# Minibinder substitutions against a bacterial DUF5615 domain-containing protein

The target is a bacterial DUF5615 domain-containing protein.

Target sequence: MKIVLDMNLSPAWIPFLKAGGHEVKHWSEIGVITATDIEIMEWARNNDYIVFTHDLDFSALLFATEAKAPSVLQLRTEDIRPKTVGKQVLAALQQAEENINQGALVTIDPSKNRIRLLPLKQNNR

Starting binder sequence: HMSKAEKRREIILKILRRMRKALYRIYFYLEYKLMNGEASEEELKKMKELKKQIEEVDRAIEEVKQ

Backbone model:
Amino acid sequence: MKIVLDMNLSPAWIPFLKAGGHEVKHWSEIGVITATDIEIMEWARNNDYIVFTHDLDFSALLFATEAKAPSVLQLRTEDIRPKTVGKQVLAALQQAEENINQGALVTIDPSKNRIRLLPLKQNNR
Amino acid sequence: HMSKAEKRREIILKILRRMRKALYRIYFYLEYKLMNGEASEEELKKMKELKKQIEEVDRAIEEVKQ
């Protein structure tokens, strides 16, 4: 999959995710380091990337905007290092591939992963 | 319904998390440069200082949550 890391995850994720068979960029190589979450999401949407983040703001934006893209992979663990959670992240990407291709929020918790189809606000349509 | 104390605590946490986010942006940018062999000695020293600042903010977040 095509994955962009936001500025709140270590670029050490790049070689780890590439070894897992993914095409990976860190925001440092794309735009200014002061870019907003909205700007990062817009770039990812326009370039068919999914956003990998540790930041709760991305899921809040998906809720508020009822966006159908980009798909977001959200890390909700205390330890965010590839050595600690990398296998769980790779498993989540493999498990959620079809949902991510349609538009999904995938959350990674210490005990389990969750997949929610975009848009996140469904009950009041 | 939140009390005044709970609302104040949430505001402080939001500010601290925003500070940590800003510090991480600079730190990970410099880490990216380091990985590409482009970090100067001055930038390495800045990374160490940023690491300490992030740790201080993390401690402040834990104190406010308690």

All structures and outcomes here come from a structural model and remain untested predictions.

## Design 1

The binder's Lys21, on its first helix, packs against the target's Asn8 and Asp55 and forms salt bridges with Asp37, Asp55 and Asp57. Binder Phe28 lies along the target's Asn8 to Pro11. What happens with arginine in place of Lys21 and tyrosine in place of Phe28?

Result: Predicted binding is about the same, and the starting design stays. Arginine drops the Asp37 bridge but keeps the others, while tyrosine covers the same stretch. Preserving charge and ring probably suffices.

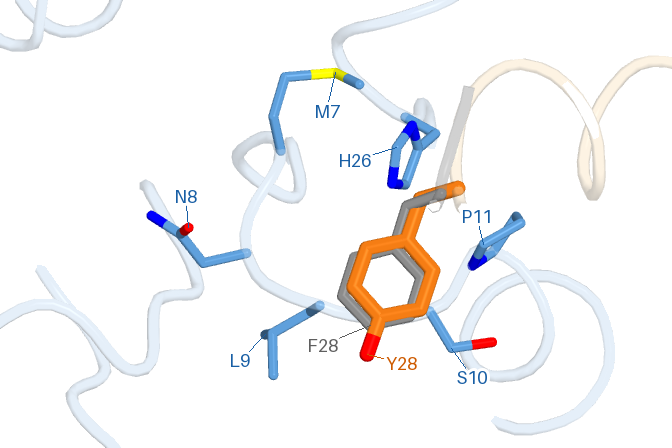
Tyrosine in place of Phe28 near the target's Met7 to Pro11 and His26, with the old side chain gray, the new one orange and target residues blue. Only one of the repeated predictions is pictured each time, with dashes for its possible hydrogen bonds; the discussion ignores those that don't recur across predictions.

## Design 2

Binder Tyr29 rests on the target's Ile33. How does isoleucine in place of Tyr29 fare alongside arginine in place of the salt-bridging Lys21?

Result: The pair is predicted to impair binding greatly and is dropped. No reliable pose emerges. Since design 1 tolerates the arginine, suspicion falls on isoleucine, though it is not tested alone.

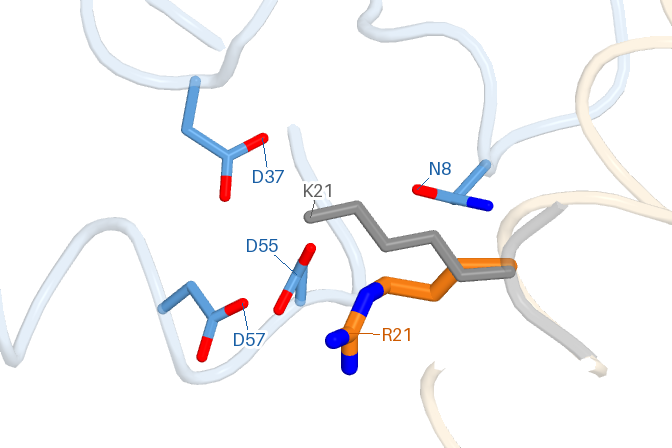
Arginine in place of Lys21, overlaid on the earlier pose, with the target's Asn8, Asp37, Asp55 and Asp57.

## Design 3

Binder Glu31 hydrogen-bonds to the target's Ser10 and packs against Pro11. What does glutamine in place of Glu31 do?

Result: Expected binding hardly changes, so the starting design remains. Glutamine keeps these contacts, suggesting that they need no negative charge. Elsewhere, binder Lys21 loses its bridge to the target's Asp37.

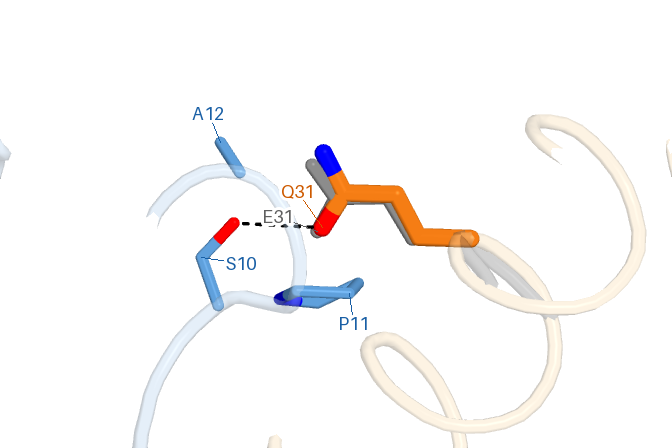
Glutamine in place of Glu31 beside the target's Ser10, Pro11 and Ala12.

## Design 4

Binder Tyr32 packs against the target's Pro11, Ile14, Ser28 and Glu29. What follows from histidine in place of Tyr32?

Result: This is a poorer predicted binder and is set aside. Its placement is uncertain, but the smaller, more polar ring may cover this partly hydrophobic patch less well.

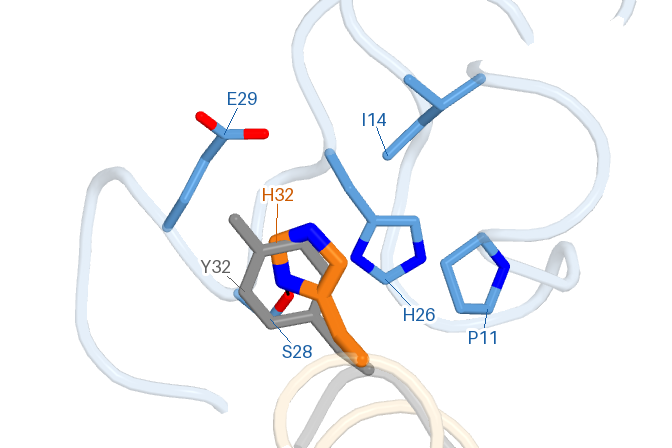
Histidine in place of Tyr32 with the target's Pro11, Ile14, His26, Ser28 and Glu29.

## Design 5

Binder Tyr24 only grazes the target's Met7 and Asn8. What is the effect of asparagine in place of Tyr24?

Result: Predicted binding holds level, and the starting design stays. Asparagine brushes the same residues, so the ring apparently contributes little here.

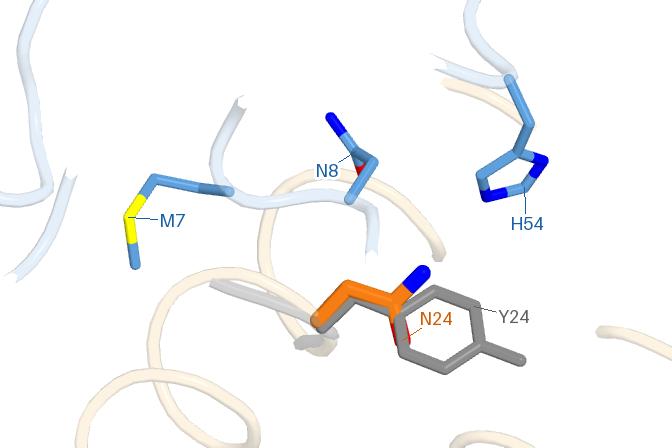
Asparagine in place of Tyr24 near the target's Met7, Asn8 and His54.

## Design 6

Binder Tyr29 touches the target's Ile33, while Glu62, on the binder's second helix, has no lasting target contact. What about histidine in place of Tyr29 with glutamine in place of Glu62?

Result: Together they are predicted to improve binding, giving the best design so far. Histidine keeps the Ile33 contact, adds packing on the target's Met7 and hydrogen-bonds to its Ser28. Glutamine skims the target's Glu78, and binder Tyr24 now meets the target's Ile80. The new hydrogen bond or the removal of a negative charge near Glu78 could help, but their shares cannot be separated.

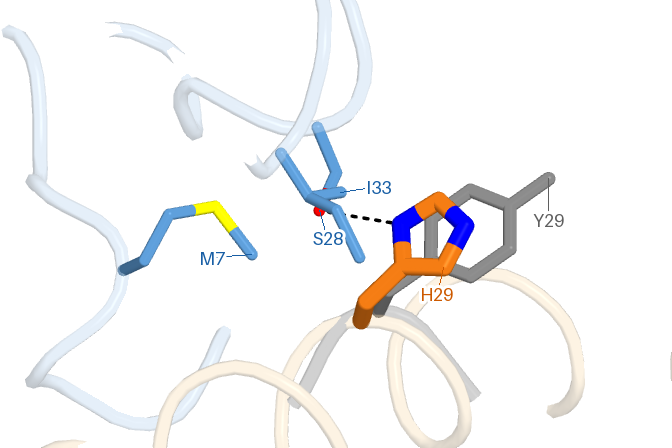
Histidine in place of Tyr29 with the target's Met7, Ser28 and Ile33.

## Design 7

In the best design so far, binder Arg25 packs against the target's Met7. How does phenylalanine in place of Arg25 compare?

Result: The variant is expected to be a weaker binder and is dropped. Phenylalanine touches the target's Met7, Ile33 and Thr34, so lost packing is no explanation. A bulky, rigid ring may fit awkwardly against these loops.

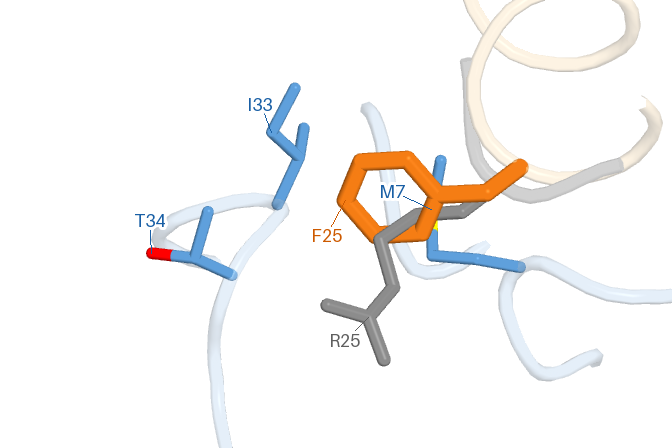
Phenylalanine in place of Arg25 with the target's Met7, Ile33 and Thr34.

## Design 8

Binder Tyr24 now leans on the target's Ile80. What happens with arginine in place of Tyr24?

Result: The substitution is predicted to improve binding and joins the best design so far. Arginine leaves Ile80, packs on the target's Asn8 and hydrogen-bonds to its His54. Its length probably lets it reach a polar partner that the short asparagine of design 5 cannot.

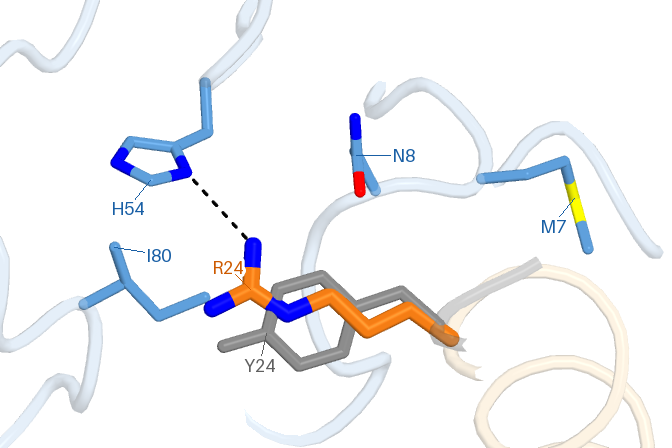
Arginine in place of Tyr24 with the target's Met7, Asn8, His54 and Ile80.

## Design 9

Binder Phe28 spans the target's Asn8, Leu9, Ser10 and Pro11. What does valine in place of Phe28 do?

Result: This is a far poorer predicted binder and is discarded. Valine touches only the target's Met7 and Leu9. Binder Arg25 also shifts, trading packing on the target's Ile33 for a hydrogen bond to its Ala35 backbone. Valine is hydrophobic but seems too small to replace a broad ring.

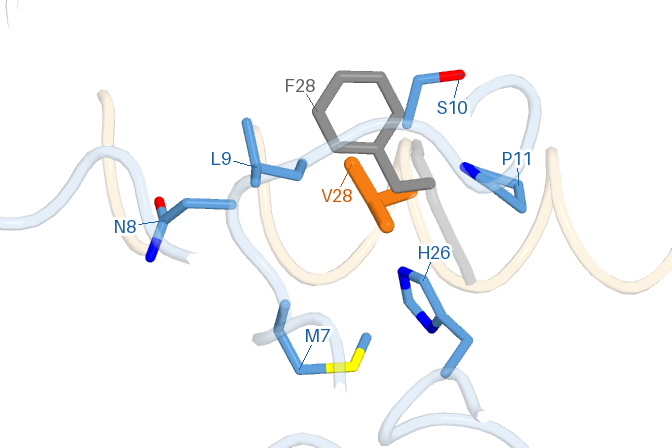
Valine in place of Phe28 near the target's Met7 to Pro11 and His26.

## Design 10

Binder Arg25 currently packs on the target's Met7 and Ile33 and hydrogen-bonds to the Ile33 backbone. How does valine in place of Arg25 fare?

Result: It is expected to be a stronger binder and becomes the best design so far. Valine keeps the packing without that hydrogen bond. New hydrogen bonds link binder Arg24 to the target's Asn8 and binder Gln62 to its Glu78. A compact hydrophobic group may seat the helix better than either arginine or phenylalanine.

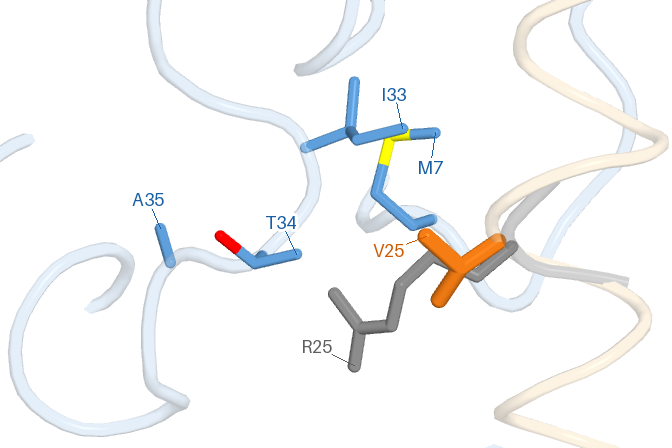
Valine in place of Arg25 with the target's Met7, Ile33, Thr34 and Ala35.

## Design 11

Lys65, near the end of the binder's second helix, forms a salt bridge with the target's Glu78. What follows from serine in place of Lys65?

Result: Predicted binding barely moves, and design 10 stays. Serine makes no lasting target contact, so the bridge seems dispensable, perhaps because water competes for both charges.

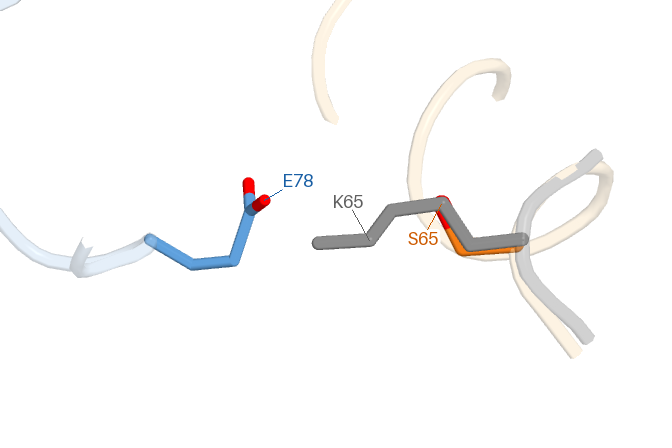
Serine in place of Lys65 near the target's Glu78.

## Design 12

Binder Arg20 just brushes the target's His54, and binder Glu31 engages its Ser10 and Pro11. What about leucine in place of Arg20 with glutamine in place of Glu31?

Result: The combination is predicted to impair binding severely and is dropped. Glutamine keeps its contacts, while leucine has no steady partner. Binder Arg24 stops packing on the target's Asn8, and binder Gln62 loses its hydrogen bond to the target's Glu78. Design 3 points suspicion toward leucine, but its background differs, and Arg20's faint contact does not explain so large a loss.

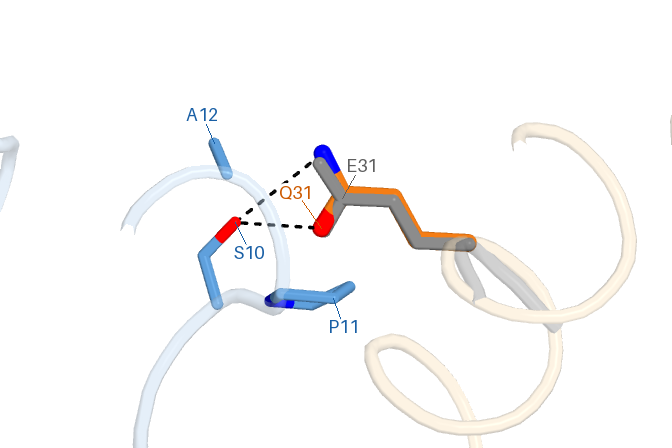
Glutamine in place of Glu31 with the target's Ser10, Pro11 and Ala12.

## Design 13

Binder Glu31 still hydrogen-bonds to the target's Ser10 and rests on Pro11. What is the effect of valine in place of Glu31?

Result: A much weaker binder is expected, and design 10 remains. The model cannot place the variant reliably. Unlike glutamate or glutamine, valine has no side-chain group that can hydrogen-bond to Ser10, which may account for the loss.

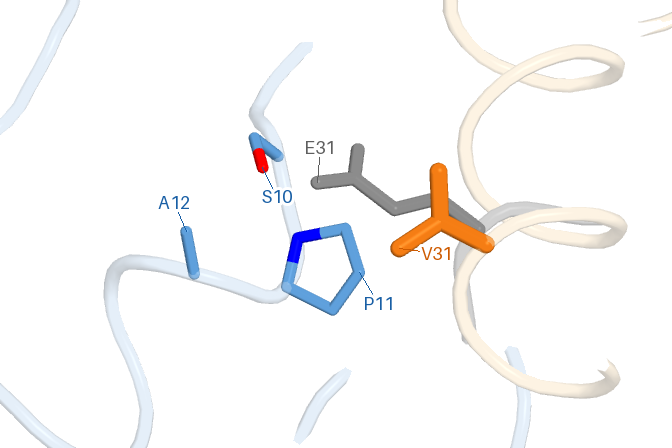
Valine in place of Glu31, overlaid on the earlier pose, with the target's Ser10, Pro11 and Ala12.

## Design 14

Binder Phe28 covers the target's Asn8 to Pro11. How does arginine in place of Phe28 compare?

Result: This substitution is predicted to impair binding sharply and is not kept. No dependable pose is found. Arginine is large, but a flexible, charged chain probably cannot pack here as an aromatic ring does.

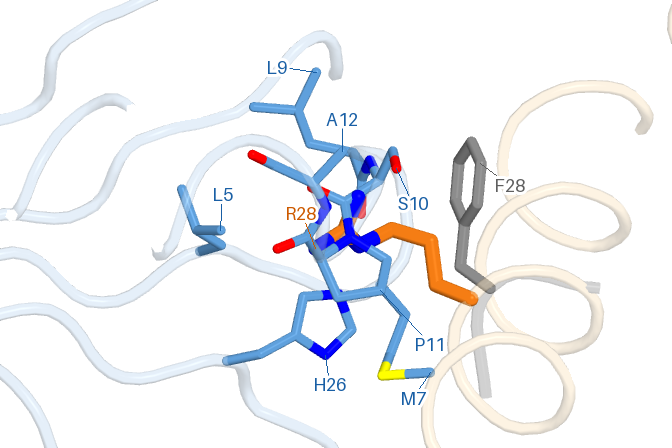
Arginine in place of Phe28, overlaid on the earlier pose, near target residues including Met7, Leu9, Ser10 and Pro11.

## Design 15

Binder Arg17 packs on the target's Leu56, and binder Tyr32 on its Pro11, Ile14, His26, Ser28 and Glu29. What happens with aspartate in place of Arg17 and methionine in place of Tyr32?

Result: The pair gives a much poorer predicted binder and is discarded. Aspartate brings a like charge near the target's Asp55, and methionine misses its Ile14 and Ser28. Binder His29 also loses its hydrogen bond to that serine. Repulsion, reduced packing or both could be responsible.

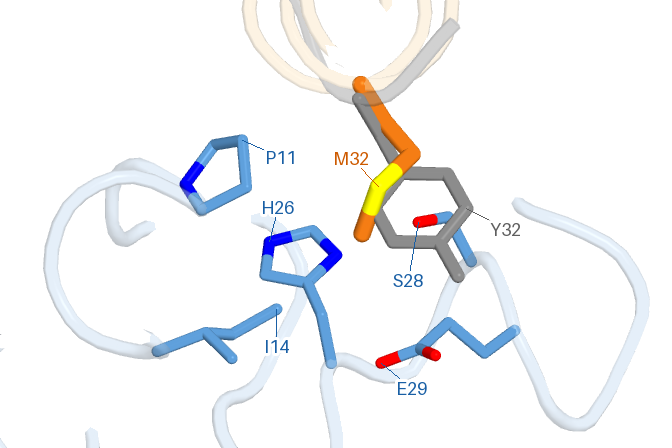
Methionine in place of Tyr32 with the target's Pro11, Ile14, His26, Ser28 and Glu29.

## Design 16

The binder's Phe28 and Tyr32, a helical turn apart, both touch the target's Pro11 and the surface around it. What does glutamine in place of both do?

Result: Binding is expected to be far weaker, so design 10 stays. The variant has no trustworthy pose. Losing both rings likely removes much of the packing, though neither substitution can be blamed individually.

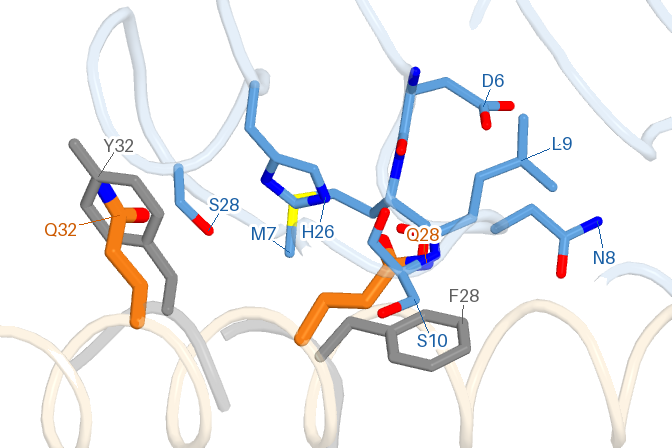
Glutamine in place of Phe28 and Tyr32, overlaid on the earlier pose, near the target's Asp6 to Ser10, His26 and Ser28.

## Design 17

Binder Gln62 packs against and hydrogen-bonds to the target's Glu78. What follows from valine in place of Gln62?

Result: Predicted binding is essentially unchanged, and the substitution is not kept. Valine has no lasting target contact, again suggesting that Glu78 contacts add little.

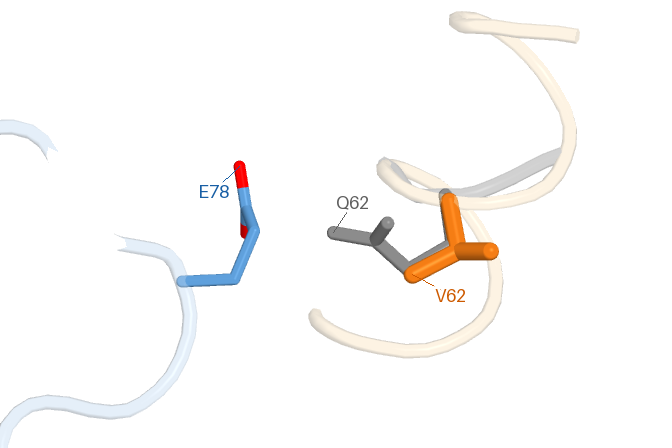
Valine in place of Gln62 near the target's Glu78.

## What the predictions favor

Design 10 is the best overall, a far better predicted binder than the start, with a confidently modelled interface. It carries arginine in place of Tyr24, valine in place of Arg25, histidine in place of Tyr29 and glutamine in place of Glu62.

Final binder sequence: HMSKAEKRREIILKILRRMRKALRVIYFHLEYKLMNGEASEEELKKMKELKKQIEEVDRAIQEVKQ

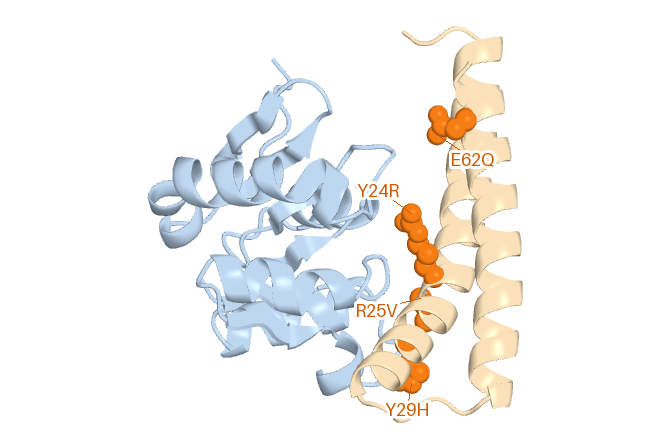
The final complex, with the target pale blue, the binder pale orange and side chains that differ from the start as orange spheres.

The binder's first helix carries the interface. The predictions favor large aromatic rings at binder positions 28 and 32, around the target's Pro11, and a polar group at 31 that can hydrogen-bond to its Ser10. They favor arginine at 24, reaching the target's Asn8 and His54, and compact valine at 25, against its Met7 and Ile33. Histidine at 29, bonded to the target's Ser28, and a positive charge at 21, facing its aspartates, fit this picture, though neither is tested alone. Binder positions 62 and 65 each tolerate losing contact with the target's Glu78.

The predictions argue against valine or arginine at binder position 28, phenylalanine at 25, valine at 31 and histidine at 32. On weaker evidence from paired substitutions, they also favor keeping Arg17 and Arg20, and avoiding isoleucine at 29 or a negative charge near the target's Asp55.